Changing a nanobody against a DUF2007 protein

The target is a DUF2007 domain-containing protein from Alcaligenaceae, possibly just one domain of it.

Target sequence: MVPVYTPKSEPETAVIVALMEAYGIAYFMQGGAFGTMYPGPVSNSLNARTLMVEDDQAELARELLRPFL

Starting nanobody, numbered sequentially along the chain: QVQLVESGGGLVQAGGSLRLSCAASGLTISDKVLGWFRQAPGKEREFVAAITWDGSTYYADSVKGRFTISRDNSKNTQYLQMNSLKPEDTAVYYCAAIELLDSSYVSYKIYWGQGTQVTVSS

Modelled complex:
């Protein structure tokens, strides 16, 4: 699995996950440990999650994410 | 029980306009991501547009500038305004609502409508 994008917000993350699901892309959101230690809106960078996708689907995933960049 | 019902599809001439509606029941859309996907015969389902609960919008490159997604939370309904329609826009259009289940692990449930046919003649 390779990193392709770190969403800027929870709403953006929801759209991106829906796209991965709809296109059948194998993915997971890799979260930082700070997300579990600092719950709430204190800092989105401390709660940031990175979209990880299967290596052979990374190009398709990046193409789908173009509207978010 | 959740139901999404699309309406507003049909046959239209190239250059024309259509407005699709998607009414939700059993689900409140105000805190959901809403979207539209489409599937032409013999092709994979593709993303068209999405709108988030904070009002941000996202469009596929093929429809940007021609299509507008919107929502009316008081009617529990989302809309897709389709302008300057082309034959390649011909597809079954599906509305979707995305519910966040667990923000710690970013778990989502996607609800799909049954689809409405849009046919654009040349």
């Amino acid at each position: 699995m390779v990193p392709v994008y770190t969403p800027k917000s929870e709403p953006e993350t929801a759209v991106i996950v829906a796209l991965m699901e709809a296109y059948g892309i194998a993915y997971f959101m890799q979260g930082g440990a700070f997300g579990t230690m600092y719950p709430g809106p204190v800092s989105n960078s401390l709660n940031a999650r990175t979209l990880m996708v299967e290596d052979d689907q990374a190009e398709l995933a990046r193409e789908l994410l173009r509207p978010f960049l | 029980q959740v139901q999404l019902v699309e309406s507003g599809g049909g046959l239209v001439q190239a250059g024309g306009s259509l407005r699709l509606s998607c009414a939700a029941s059993g689900l409140t859309i105000s805190d959901k991501v809403l979207g539209w996907f489409r599937q032409a015969p013999g092709k994979e389902r593709e993303f068209v547009a999405a709108i988030t609960w904070d009002g941000s919008t996202y469009y596929a490159d093929s429809v940007k500038g021609r299509f507008t997604i919107s929502r009316d939370n008081s009617k529990n309904t989302q809309y897709l305004q389709m302008n300057s329609l082309k034959p390649e826009d011909t597809a079954v259009y599906y509305c979707a609502a995305i519910e966040l289940l667990d923000s710690s692990y970013v778990s989502y449930k996607i609800y799909w409508g049954q689809g409405t046919q849009v046919t654009v003649s040349s």

All structures and binding outcomes here are predictions, with no affinity measurements behind them.

What happens when the nanobody changes Y to F at position 58, I to V at 98 and Y to F at 108? Predicted binding is about the same, so the starting design remains the baseline. In CDR2, F58 keeps the old ring's contacts with target E12, V15 and F68. In CDR3, V98 still meets target A18, while F108 trades target A14 for E21. These conservative changes preserve hydrophobic character.

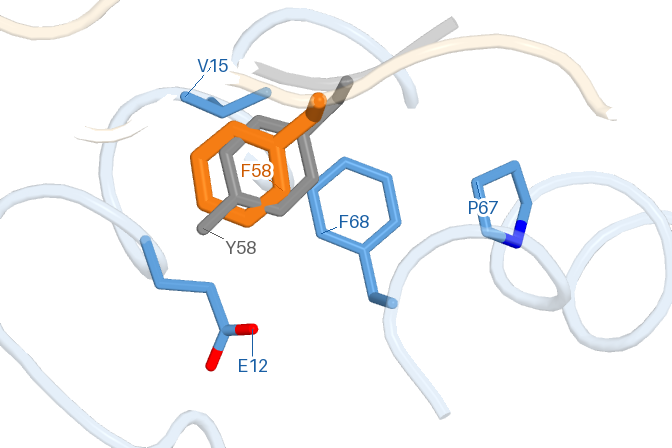
Y to F at position 58 beside target E12, V15, P67 and F68, with the old side chain gray, the new one orange and the target blue. Dashes in these pictures mark polar contacts in a single prediction; the text counts only contacts that most of the models share.

What about Y to F at position 58 with L to V at 100 and Y to A at 108? Predicted binding is stronger, and this becomes the baseline. F58 keeps the same partners. In CDR3, V100 rests against target A14, where leucine only brushed E10. Position 108 gives up packing against target A14 and V17 for a backbone hydrogen bond to E21, and nanobody V106 gains one to target Y27. Smaller side chains may let this loop settle differently.

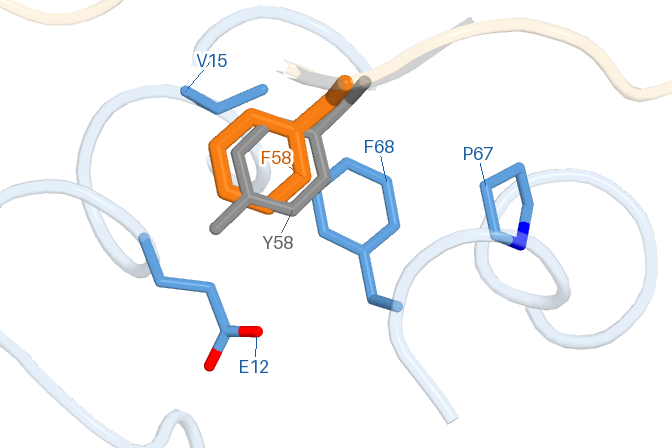
Y to F at position 58, with target E12, V15, P67 and F68.

How do Y to R at position 59 and S to R at 107 fare? The calculation shows no clear preference, and the baseline stays. Like their predecessors, the arginines only graze the target: R59 at P67, and R107 at V17, E21 and Y27. Nanobody V106 gains contact with target M29, while A108 loses its hydrogen bond.

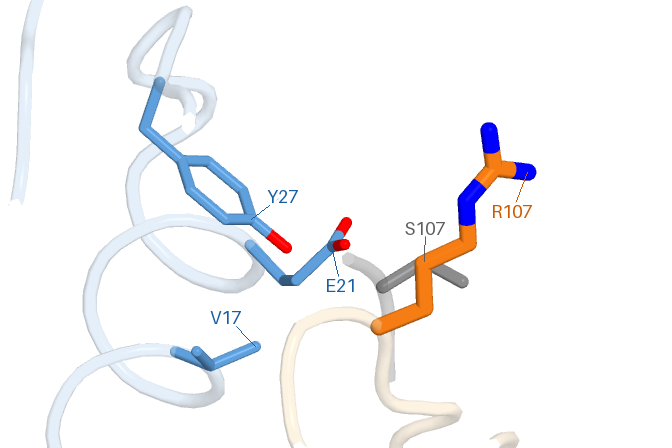
S to R at position 107, with target V17, E21 and Y27.

Next, what comes of F to N at position 58 and I to E at 110? The result is a large predicted loss, with no reliable pose. F58 had covered target E12, V15 and F68, and I110 in CDR3 lay against target A18, E21 and A22. Polar replacements probably suit these largely nonpolar patches poorly, and glutamate might repel target E21.

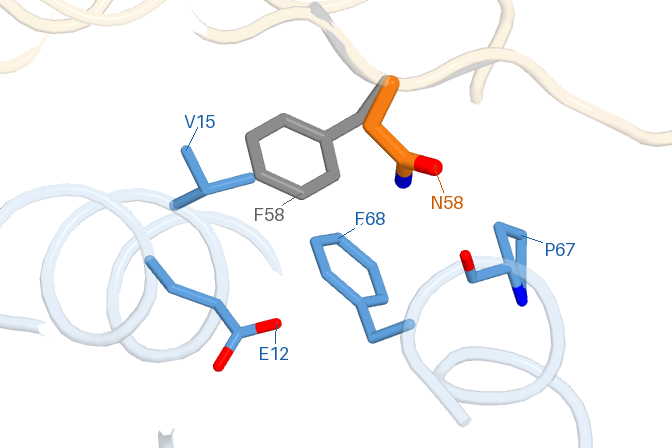
F to N at position 58, laid onto the earlier pose, with target E12, V15, P67 and F68.

What does V to A at position 33 do alone? It brings a predicted gain and is carried into the baseline. This CDR1 valine pressed against target A14 and V15, which alanine hardly reaches, but nanobody I98 now contacts A14. Removing two methyl groups may give neighboring side chains room to fit the target helix.

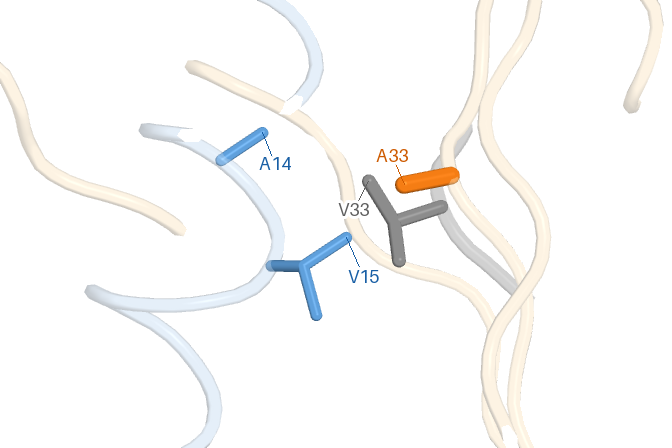
V to A at position 33, with target A14 and V15.

How does the design respond to F to Y at position 58, S to Y at 103 and I to V at 110? Predicted binding is weaker, so the baseline holds. Y58 adds target E12 to its contacts with P67 and F68, Y103 in CDR3 reaches target E10 where serine had no steady partner, and V110 retains target A18. These contacts do not explain the loss.

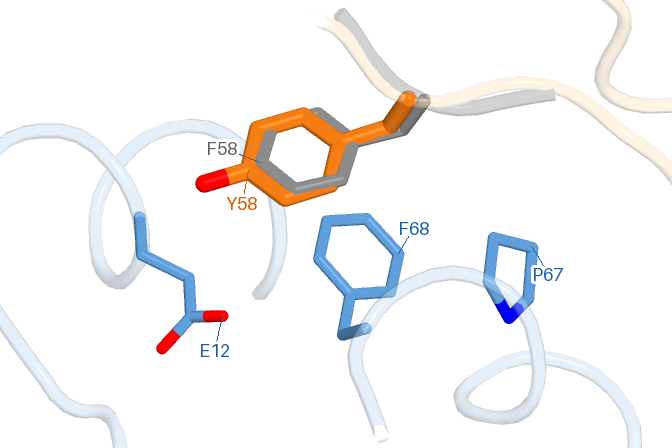
F to Y at position 58, with target E12, P67 and F68.

And T to L at position 52, S to D at 104 and A to I at 108? The calculation strongly disfavors the combination and finds no dependable pose. Previously, T52 in CDR2 sat against target P11, the S104 backbone hydrogen-bonded to target R49, and A108 skimmed target V17 and E21. Crowding by leucine or isoleucine is possible, though no single change can be blamed.

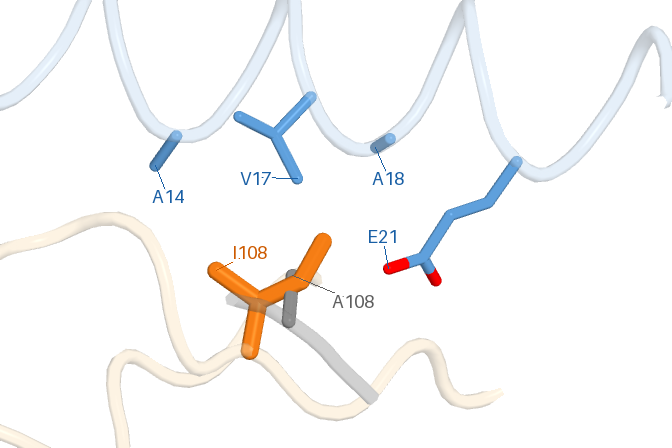
A to I at position 108, with target A14, V17, A18 and E21.

What follows from A to T at position 33, D to L at 54 and I to L at 110? Predicted binding is much weaker. T33 meets target V15, L54 in CDR2 keeps target P11, and L110 extends from target A18 to E21 and A22. Meanwhile, nanobody I98 loses target A14 and F58 shifts from target P67 toward E12 and V15. Broader contact need not mean a better fit.

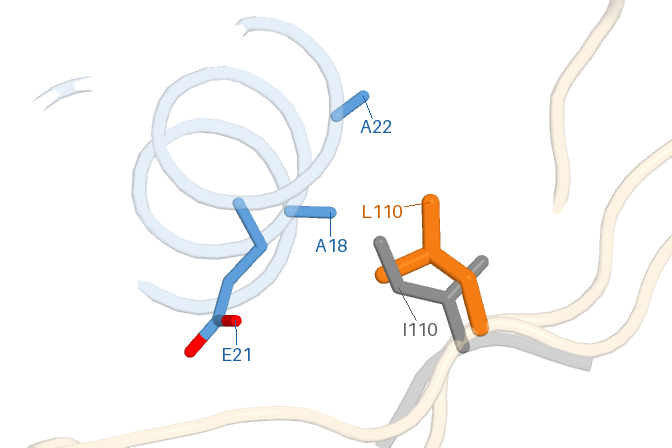
I to L at position 110, with target A18, E21 and A22.

Where do A to Q at position 50, I to M at 98 and I to L at 110 lead? To a large predicted loss, without a trustworthy pose. In the baseline, A50 in CDR2 touches target V15, I98 covers target A14 and A18, and I110 also meets A18. A long, polar glutamine may be hard to accommodate against valine, and the isoleucines' branching may matter too.

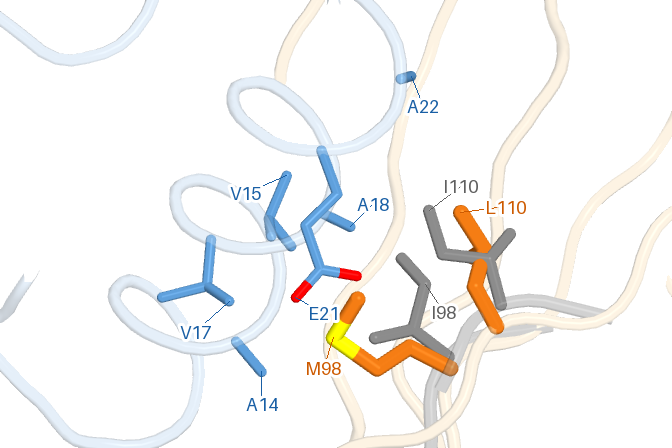
I to M at position 98 and I to L at 110, laid onto the earlier pose, with target A14, V15, V17, A18, E21 and A22.

What about T to S at position 52, W to Y at 53 and Y to W at 59? This design is disfavored by the calculation. S52 stays against target P11 and adds a hydrogen bond to its backbone, while W59 remains peripheral. Y53 keeps P11 but loses target E10 and A14, suggesting that tryptophan's broader ring is useful here. Nanobody I98 also loses A14.

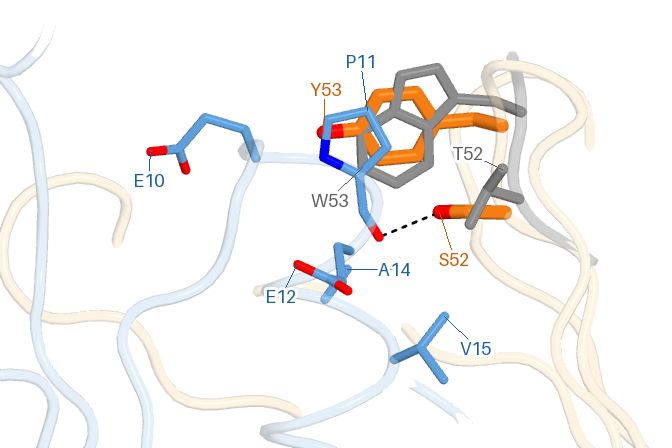
W to Y at position 53 and T to S at 52, with target E10, P11, E12, A14 and V15.

How do F to L at position 58, I to L at 98 and S to D at 107 compare with the baseline? Predicted binding weakens sharply. L58 still meets target P67 and F68, and L98 adds target V17 to A14 and A18. D107 loses serine's light contacts, and nanobody V100 leaves target A14. Losing the flat ring at 58 or adding an acid near target E21 could contribute.

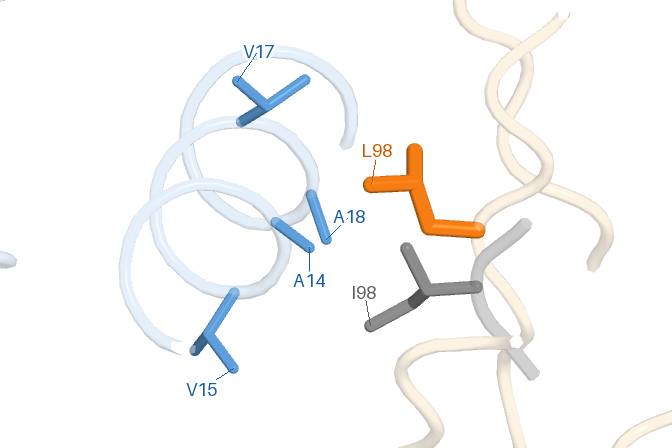
I to L at position 98, with target A14, V15, V17 and A18.

What if the changes are A to L at position 50, W to V at 53 and F to L at 58? The predicted loss is large, and the pose is uncertain. CDR2 gives up the rings that covered target E10, P11 and A14 and target P67 and F68, while gaining bulk beside target V15. All three replacements are hydrophobic, so shape is the likelier problem.

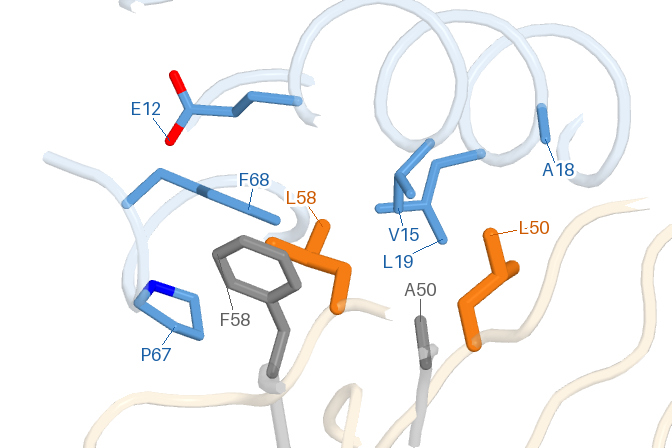
F to L at position 58 and A to L at 50, with target E12, V15, A18, L19, P67 and F68.

What comes of S to P at position 104, V to P at 106 and I to V at 110? The design is heavily disfavored by the calculation. P104 loses the backbone hydrogen bond to target R49, P106 contacts R49 as well as target M29, and V110 keeps target A18. Proline restricts the backbone and lacks an amide hydrogen, so two close together may constrain CDR3 awkwardly.

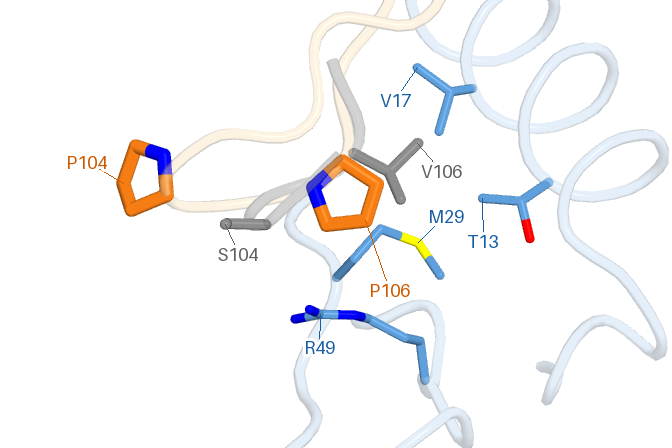
V to P at position 106 and S to P at 104, with target T13, V17, M29 and R49.

And A to P at position 50, T to W at 52 and V to Y at 100? Predicted binding is far weaker, with no convincing placement on the target. The original side chains nestled against target V15, P11 and A14, respectively. Two large rings may crowd this helix face, and proline could distort the nanobody's strand.

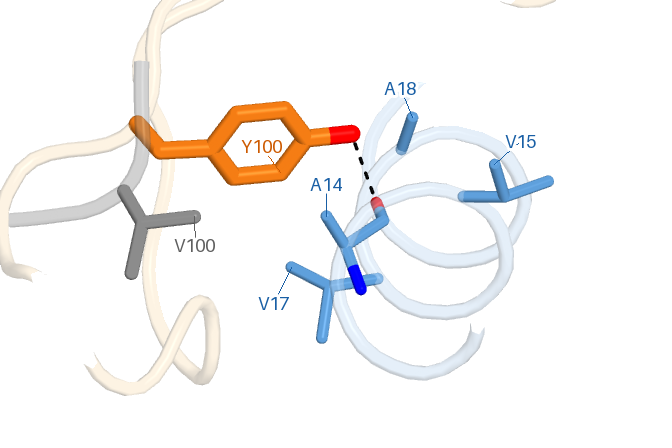
V to Y at position 100, with target A14, V15, V17 and A18.

How does A to L at position 33 fare with S to P at 104? Predicted binding is essentially unchanged, and the baseline stays. L33 fills in against target A14 and V15, while nanobody I98 and A50 lose those respective contacts. P104 drops the bond to target R49, but nanobody D102 forms a salt bridge with it. These exchanges may balance out, so neither a small residue at 33 nor the bond at 104 looks indispensable.

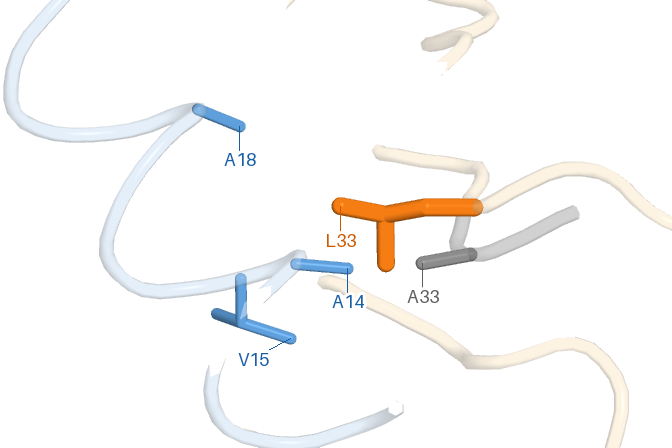
A to L at position 33, with target A14, V15 and A18.

What happens with F to Y at position 58 and V to G at 106? The calculation favors this design, making it the baseline. Y58 adds target E12 alongside P67 and F68. G106 exchanges packing against target M29 for a backbone hydrogen bond to target Y27. Nanobody Y105 picks up target A14 as I98 loses it. Glycine's flexibility may help the loop approach the target strand, though its effect is not isolated.

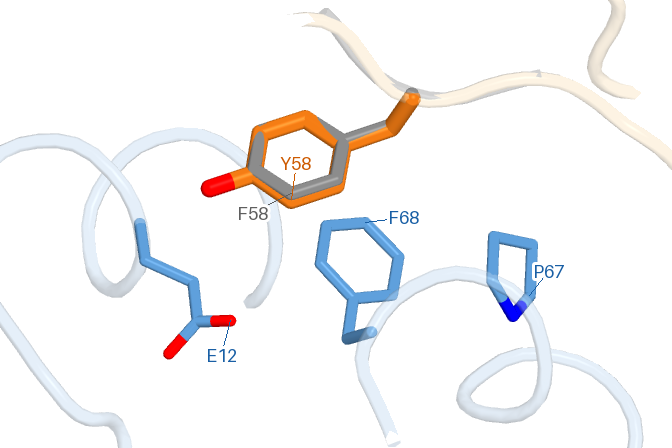
F to Y at position 58, with target E12, P67 and F68.

What about V to L at position 100, S to D at 104 and A to Y at 108? There is a large predicted loss. L100 moves from target A14 to E10, and D104 keeps the backbone bond to target R49. Y108 replaces a backbone bond to target E21 with packing against T13, A14 and V17, while nanobody Y105 loses target E10 and T13. The added ring may be displacing its neighbors.

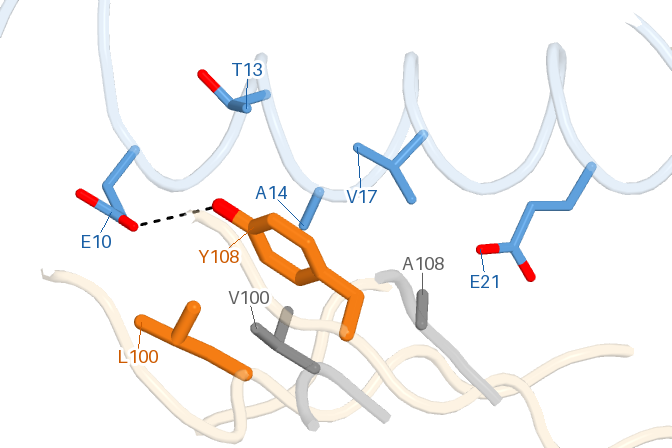
A to Y at position 108 and V to L at 100, with target E10, T13, A14, V17 and E21.

How do D to N at position 54, V to L at 100 and S to K at 107 turn out? Predicted binding is stronger, and all three enter the baseline. N54 keeps target P11, L100 now spans target E10 and A14, and nanobody I98 regains A14. K107 only brushes target V17. Removing an acid and adding a base may suit the target's nearby glutamates, although neither new residue forms a salt bridge.

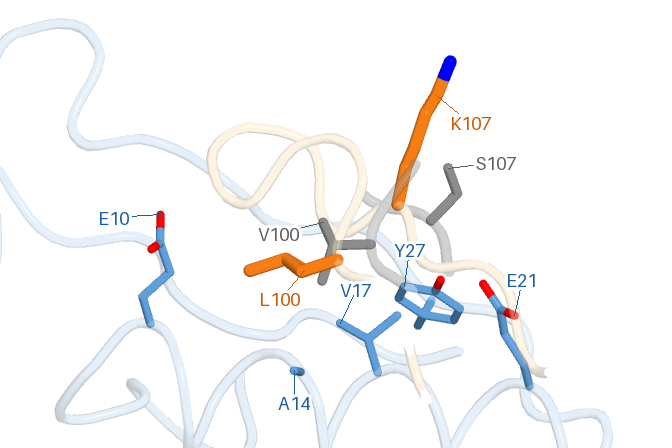
V to L at position 100 and S to K at 107, with target E10, A14, V17, E21 and Y27.

That design is the best overall, with much stronger predicted binding than the start and a confidently modelled interface. It differs by V to A at position 33, D to N at 54, V to G at 106, S to K at 107 and Y to A at 108.

Final sequence: QVQLVESGGGLVQAGGSLRLSCAASGLTISDKALGWFRQAPGKEREFVAAITWNGSTYYADSVKGRFTISRDNSKNTQYLQMNSLKPEDTAVYYCAAIELLDSSYGKAKIYWGQGTQVTVSS

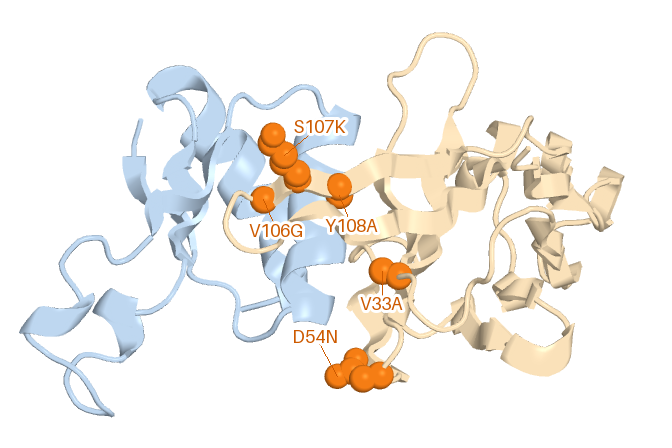
The final complex, with the target pale blue, the nanobody pale orange and side chains that differ from the start as orange spheres.

For this target, the predictions favor a close, mostly nonpolar fit along the helix from E10 to Y23. On the nanobody, that means compact A50 and T52 against target V15 and P11, broad W53 over target E10, P11 and A14, and aliphatic I98, L100 and I110 around target A14 and A18. Position 58 favors an aromatic ring, tyrosine or phenylalanine, beside target V15, P67 and F68. Framework F37, F47 and W112 cover target L19, A22 and Y23, and D61 pairs with target R66, though none of these was varied.

The calculation also favors alanine at nanobody positions 33 and 108, neutral asparagine at 54, lysine at 107, and glycine at 106, whose backbone bonds to target Y27. It disfavors designs with bulk at 50 or 52, no ring at 58, replacements for W53 or I110, added acids in CDR3, or paired prolines in that loop. Only the change to alanine at 33 was tested alone, so the other preferences are inferences from combinations.